# Editing a nanobody against a Devosia DUF1902 protein

The target is a DUF1902 domain-containing protein from unclassified Devosia.

Target sequence, possibly a single domain: MAKRAFYVRAKWDPTSRVYYTDSDIVGLHVEASTIEELEAIVMEVAPELIVSNHLSADDLVNKPMRELVPAILFEKPLAKAS

Starting nanobody, numbered sequentially along the chain: QVQLQESGGGLVQAGGSLRLSCAASGTTISNKAMGWYRQAPGKQREWVAGINRADSTDYADFVKGRFTISRDNAKNTVFLQMNSLKPEDTAVYYCNRDAIRRGEEDWPWGKGTQVTVSS

Backbone model:
Amino acid sequence: MAKRAFYVRAKWDPTSRVYYTDSDIVGLHVEASTIEELEAIVMEVAPELIVSNHLSADDLVNKPMRELVPAILFEKPLAKAS
Amino acid sequence: QVQLQESGGGLVQAGGSLRLSCAASGTTISNKAMGWYRQAPGKQREWVAGINRADSTDYADFVKGRFTISRDNAKNTVFLQMNSLKPEDTAVYYCNRDAIRRGEEDWPWGKGTQVTVSS
């Protein structure tokens, strides 16, 4: 089975002045006031959620550790003049 | 202080439907990710569904296709429409925030609302 890649897209809420996540990782809901903090929290918690929600027990037993580290594509919002 | 009050539970036959409500006070939910959780006797509380601040929804696999989370920001209320109920759905249902954040204290849990599904 090919290694799965997941995306995490950072979105900005201008009313609340908060970044929040849009992702195909089930259960990944992260919010932060800076993009750097958002990315740090995402990278800290996403592996556990991927293990819990996207890997089978068979994957955990039969794959080497390197194959269990998911590819996570973190997408920042577009830069704009401000 | 944040307070959460769940309602709408009850006894229902398998295959039936219920609509749960969660009224929030002490905060506005329109700028928050909100979620539903459940806890069956002898089990840990588990996440069921979430709705983010932009109304994007996400569901645990065991309820996908049967449950729908929604909210009414004017009423500061989150809902869980539960269809095709199974005995395995029997639990106390709770709402709470559904976002990982640093430096913020957890909200208190409400009393929950009991859902009992008979076969």

Every structure and binding outcome here is computed, and none is measured.

## 1. Asp58 to Asn and Arg101 to Gly

The binder's CDR2 Asp58 rests against target Val26 and hydrogen-bonds to the Gly27 backbone, while CDR3 Arg101 grazes target Glu31. Here the edits lower predicted binding, and the starting design remains the current lead. The variant has no reliable pose, and either lost charge, or glycine's flexibility, could be responsible.

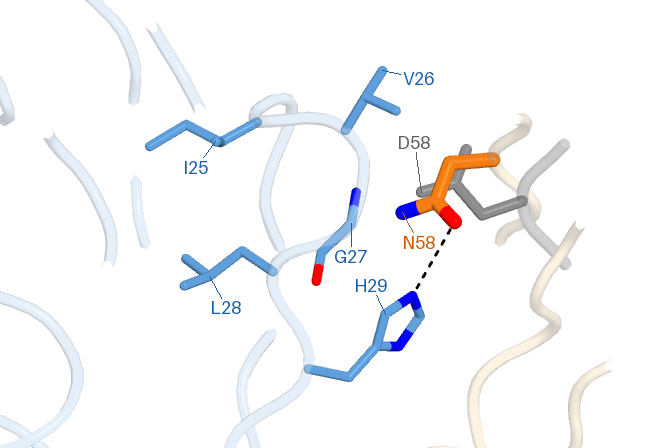
Asp58 to Asn near target residues Ile25 to His29, with the old side chain gray, the new one orange and the target blue. Each close-up shows one of several predicted models, with close polar atoms joined by dashes; a bond that most other predictions lack is treated as absent in the text.

## 2. Ala99 to Pro and Arg101 to Asn

Both positions are in CDR3, where Ala99 lies against target Glu31 and Arg101 brushes it. The predicted effect on binding is strongly detrimental, and no convincing pose emerges. Proline may distort the backbone beside Ile100, which pairs with the target's backbone, but the edits cannot be separated.

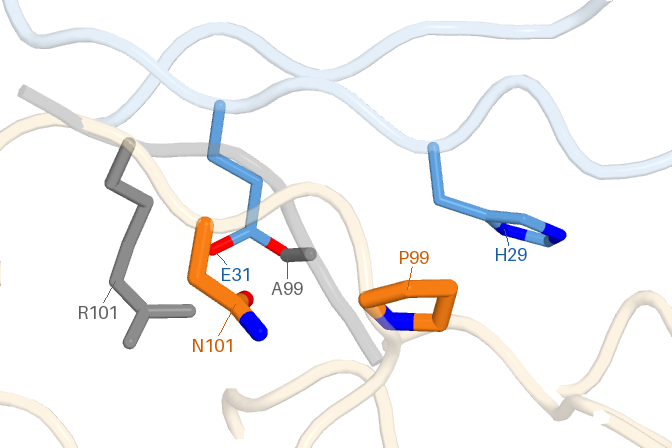
Ala99 to Pro and Arg101 to Asn, overlaid on the earlier pose, with target His29 and Glu31.

## 3. Ala54 to Gly

Ala54, in CDR2, presses against target Tyr20. Judged against the current lead, the predicted effect on binding is an improvement, and this variant takes over.

Gly54 hardly reaches Tyr20, but binder Asn52 now packs against it. Binder Arg53 adds packing with target Glu31, while Asp58 leaves target Val26. Removing the methyl group probably lets the loop settle differently around the ring.

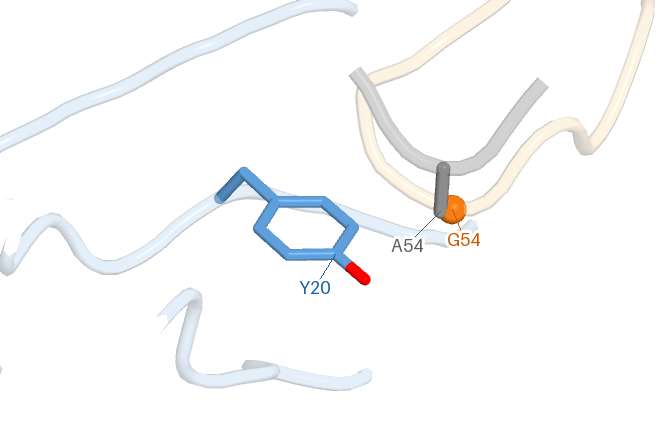
Ala54 to Gly beside target Tyr20.

## 4. Gly50 to Ile

Gly50, at the start of CDR2, only skims target His29. With isoleucine, the binder is expected to bind much less avidly, and it cannot be placed reliably. There is probably no room for a branched side chain.

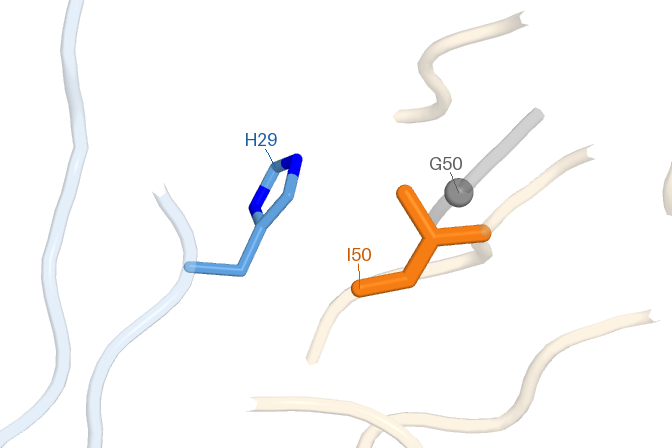
Gly50 to Ile beside target His29.

## 5. Tyr59 to Leu and Ala99 to Tyr

CDR2 Tyr59 lightly touches target Val26, and Ala99 sits against target Glu31. In predicted binding, the current lead has a large advantage over this variant, whose pose is unresolved. A ring at 99 may crowd Glu31, though Leu59 could contribute.

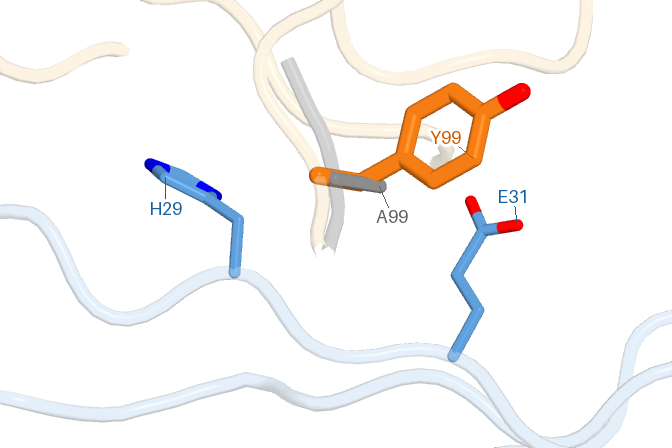
Ala99 to Tyr near target His29 and Glu31.

## 6. Ser56 to Leu

CDR2 Ser56 has only glancing contact with target Asp22. Here leucine keeps predicted binding about steady, so it is not adopted. It does pack against Asp22, but a greasy side chain probably gains little from a carboxylate.

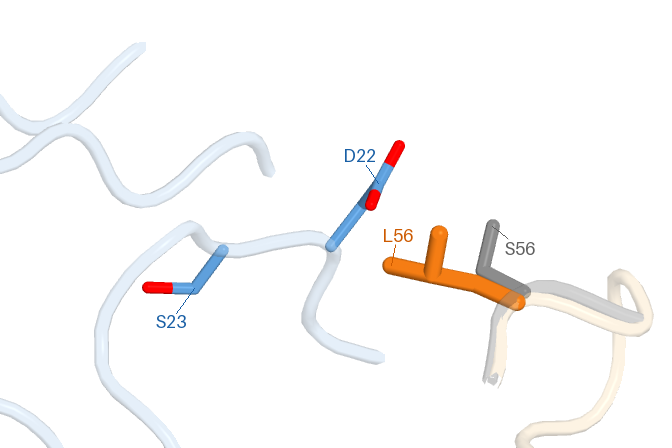
Ser56 to Leu near target Asp22 and Ser23.

## 7. Ala99 to Tyr and Ile100 to Lys

Ala99 contacts target Glu31. Its neighbor Ile100 makes backbone-to-backbone hydrogen bonds with target His29 and Glu31 and packs against Val45. The predicted effect on binding is severely detrimental, leaving no dependable pose. Lysine would bring charge to a hydrophobic contact, but Tyr99 also appears in variant 5 and might alone explain the drop.

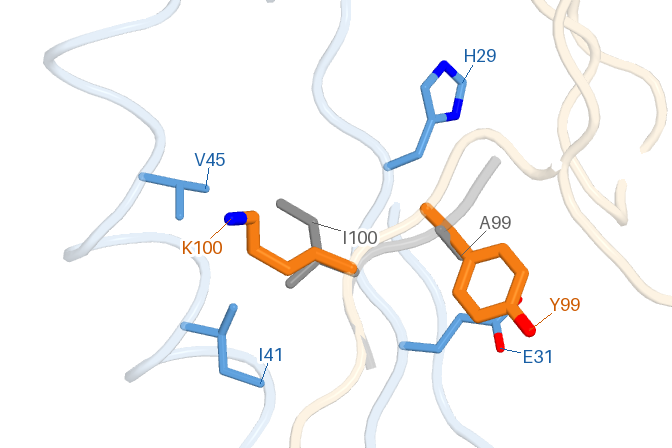
Ala99 to Tyr and Ile100 to Lys, with target His29, Glu31, Ile41 and Val45.

## 8. Arg53 to Ser

CDR2 Arg53 forms salt bridges with target Asp13 and Glu31, hydrogen-bonds to Ser16, and lies along Val18 and Tyr20. Against the current lead, serine gives a large reduction in predicted binding and no trustworthy pose. It likely lacks both the reach and the charge to serve this acidic patch.

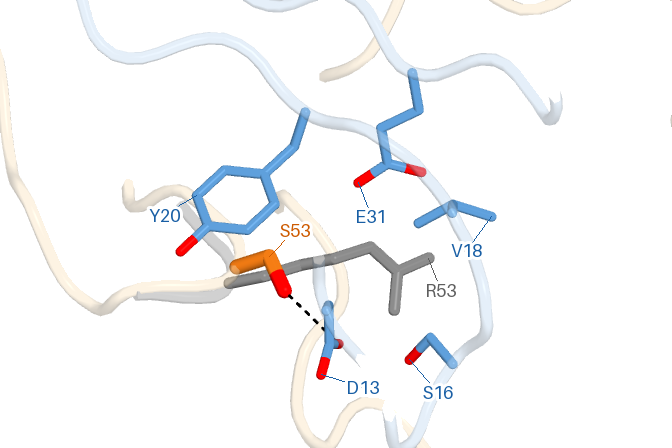
Arg53 to Ser among target Asp13, Ser16, Val18, Tyr20 and Glu31.

## 9. Arg53 to Tyr and Ser56 to Lys

Arg53 bridges target Asp13 and Glu31, while Ser56 grazes target Asp22. With these edits, the binder may well bind far less avidly, and the prediction settles on no clear pose. Tyrosine offers bulk without charge, so losing the salt bridges is the likely cause, although Lys56 is not tested alone.

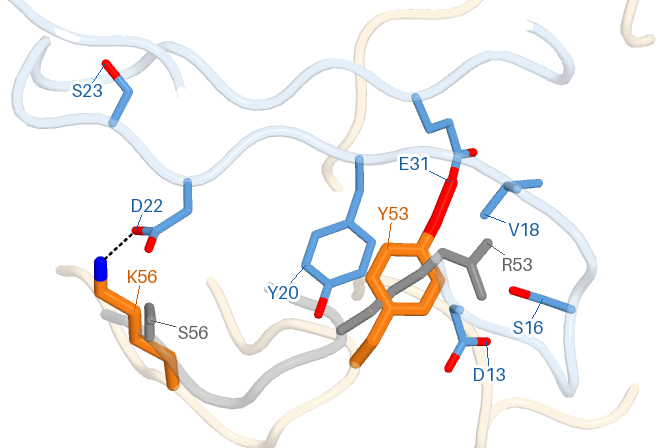
Arg53 to Tyr and Ser56 to Lys, with target residues including Asp13, Tyr20, Asp22 and Glu31.

## 10. Asp98 to Asn and Arg101 to Lys

In the current lead, CDR3 Asp98 touches and hydrogen-bonds to target His29, and Arg101 packs against target Val18 and Glu31. The predicted binding advantage goes to the variant, and both edits are carried forward.

Asn98 keeps the packing but loses the hydrogen bond, and Lys101 keeps arginine's partners, so the contacts do not explain the gain. Shedding a negative charge near an acidic surface may help, but neither edit is isolated.

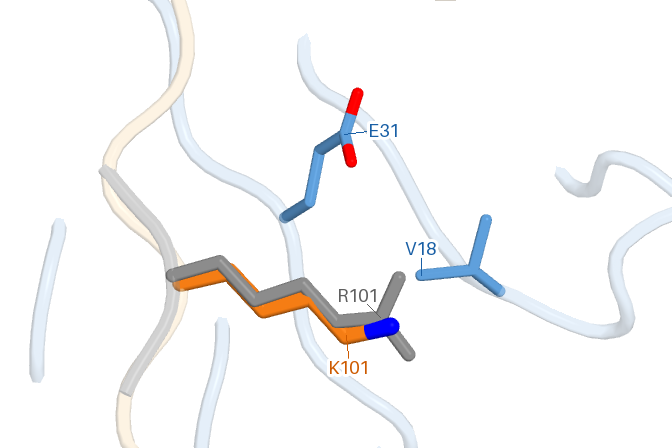
Arg101 to Lys beside target Val18 and Glu31.

## 11. Ala99 to Asn

Ala99's methyl group lies against target Glu31. Here asparagine sharply lowers predicted binding, even though it keeps that contact and adds a hydrogen bond to Glu31. Together with the proline and tyrosine variants, this suggests a tight site where small size matters more than an extra polar bond.

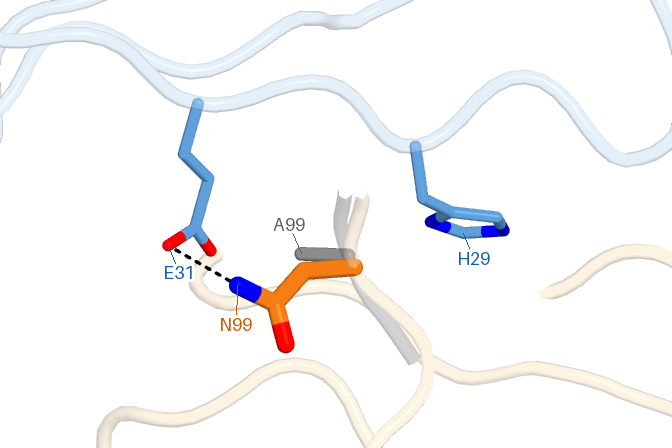
Ala99 to Asn near target His29 and Glu31.

## 12. Asp106 to Glu

CDR3 Asp106 makes no lasting contact with the target. The predicted effect of glutamate on binding is essentially neutral, and the current lead stays. Glu106 also sits clear of the target and carries the same charge, which probably explains the indifference.

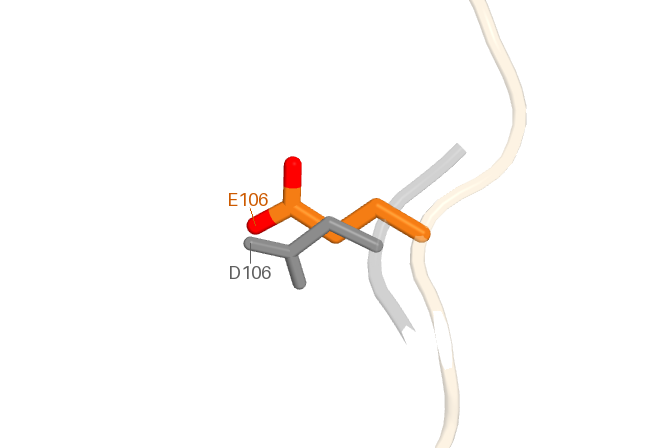
Asp106 to Glu, with no target residue near enough to draw.

## 13. Asn31 to Pro and Arg53 to Val

CDR1 Asn31 brushes target Asp13, Thr15 and Ser16, while Arg53 holds its salt bridges to target Asp13 and Glu31. Relative to the current lead, the predicted effect is a reduction in binding.

Pro31 rests on Ser16, and Val53 retains arginine's packing partners without its salt bridges or hydrogen bond. Binder Arg97 now pairs with Glu31, and Lys101 leaves target Val18. That packing and the substitute salt bridge may cushion the loss compared with serine or tyrosine at 53, though proline's share is unknown.

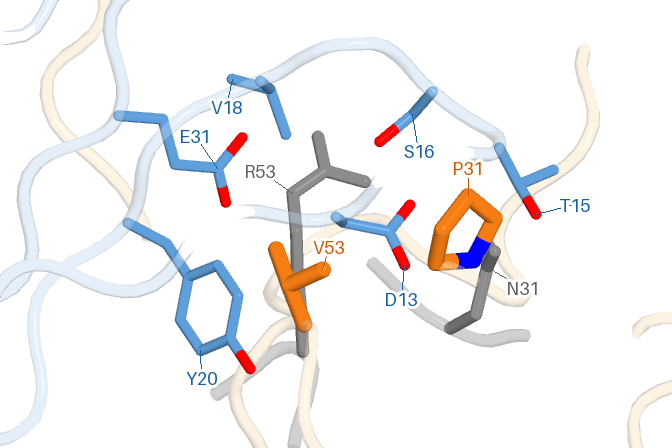
Asn31 to Pro and Arg53 to Val, with target Asp13, Thr15, Ser16, Val18, Tyr20 and Glu31.

## 14. Lys101 to His

Lys101 lies against target Val18 and Glu31. With histidine, the binder is predicted to bind less avidly. His101 loses Val18 and scarcely reaches Glu31. A long, positive side chain seems to suit this spot, consistent with the earlier glycine and asparagine variants.

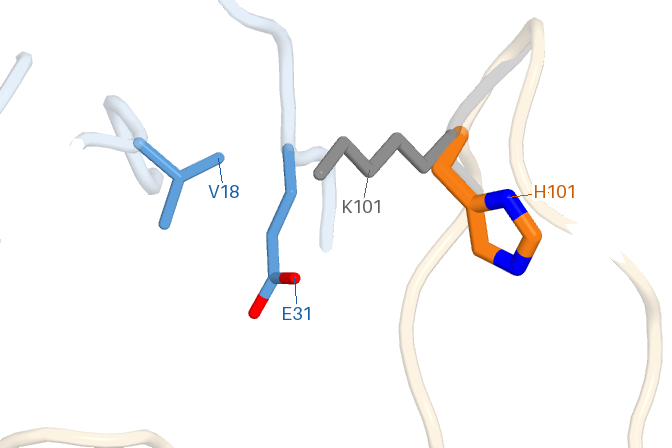
Lys101 to His near target Val18 and Glu31.

## 15. Ser56 to Arg

Ser56 sits just within reach of target Asp22. In predicted binding, the variant and the current lead roughly tie, so serine stays.

Arg56 forms a salt bridge with Asp22 and hydrogen-bonds to target Tyr7 and the Ser23 backbone, but it also approaches target Arg9. Repulsion may offset the new bonds or, as leucine also suggests, this position may simply matter little.

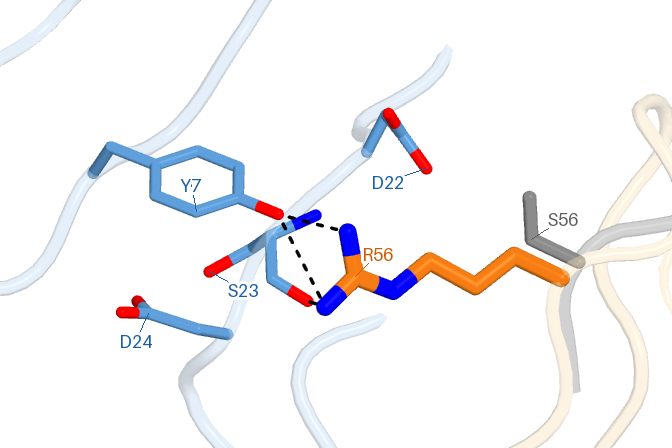
Ser56 to Arg among target Tyr7, Asp22, Ser23 and Asp24.

## 16. Ala33 to Gly and Tyr59 to Arg

CDR1 Ala33 grazes target Glu31, and Tyr59 skims target Val26. Here the edits raise predicted binding, and the variant becomes the current lead.

Both new residues keep those faint contacts. Elsewhere, binder Arg97 gains a salt bridge to Glu31, and Lys101 loses target Val18. Glycine may make room for Arg97, or Arg59 may add useful charge, but neither can take the credit alone.

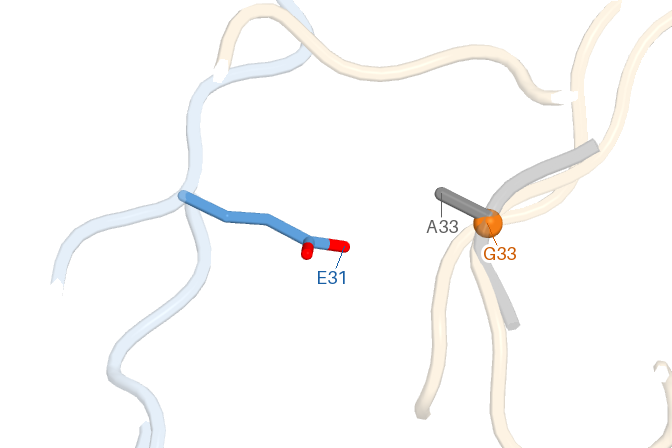
Ala33 to Gly beside target Glu31.

## 17. Asn52 to Tyr

CDR2 Asn52 packs against target Tyr20 and hydrogen-bonds to the Thr21 backbone. The predicted effect of tyrosine on binding is strongly detrimental, with no credible pose. The ring is probably too large to sit where the compact amide meets the target's strand.

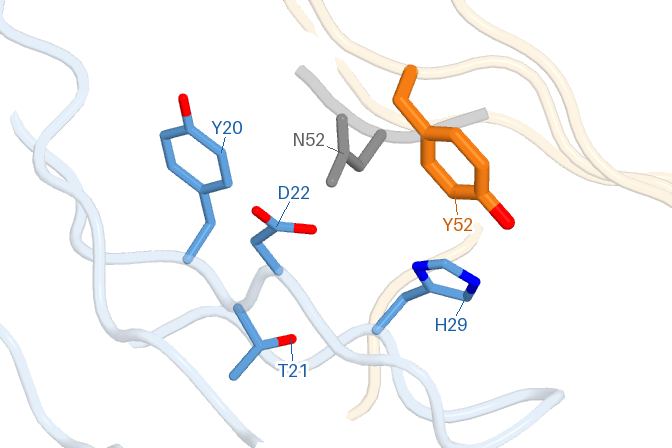
Asn52 to Tyr near target Tyr20, Thr21, Asp22 and His29.

## 18. Gly33 to Trp

Gly33 makes only slight contact with target Glu31. Judged against the current lead, tryptophan brings a large reduction in predicted binding, and the pose becomes uncertain. Its bulk likely obstructs a close approach that alanine and glycine both allow.

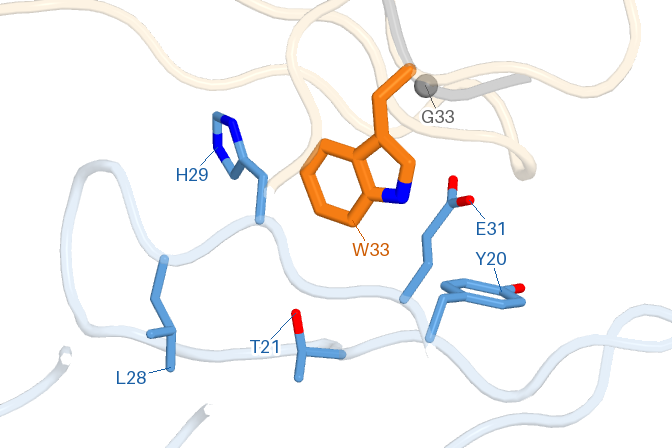
Gly33 to Trp among target Tyr20, Thr21, Leu28, His29 and Glu31.

## What this target wants from a binder

The best design overall is variant 16, which combines Ala33 to Gly, Ala54 to Gly, Tyr59 to Arg, Asp98 to Asn and Arg101 to Lys. It is predicted to bind far better than the starting nanobody, with moderate confidence in the modelled interface.

Final sequence: QVQLQESGGGLVQAGGSLRLSCAASGTTISNKGMGWYRQAPGKQREWVAGINRGDSTDRADFVKGRFTISRDNAKNTVFLQMNSLKPEDTAVYYCNRNAIKRGEEDWPWGKGTQVTVSS

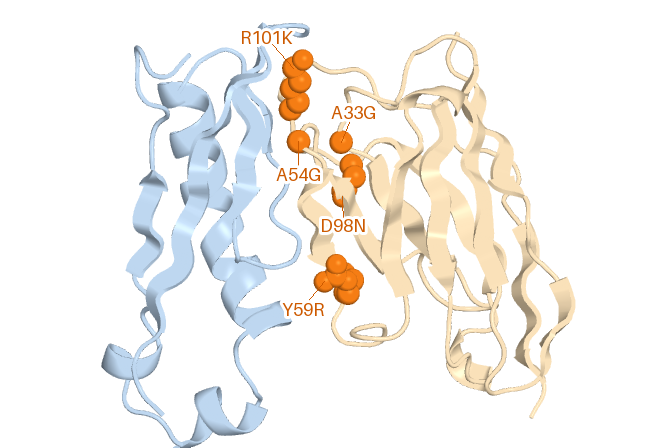
The final complex, with the target pale blue, the binder pale orange and the changed side chains as orange spheres.

The predictions favor long, positive side chains facing the target's acids. Binder Arg53 has the clearest support, bridging target Asp13 and Glu31. Binder Arg97 and Lys101 also meet Glu31, and Arg102, never edited, pairs with target Glu44.

They also favor a close fit along target His29 to Glu31. Binder Ile100 pairs backbones there and offers a hydrophobic side chain to target Val45, with Asn98 against His29. Compact polar residues suit binder positions 52 and 58, where asparagine and aspartate hydrogen-bond to the target's backbone, while framework Trp47 covers target Val26 and Gly27.

Small residues are preferred at binder positions 33, 50 and 54 (glycine) and 99 (alanine), while 56 and 106 tolerate the single edits tried. The predictions argue against adding bulk at 33, 50, 52 or 99, removing the positive charge at 53 or 101, and assuming that an extra contact means tighter binding.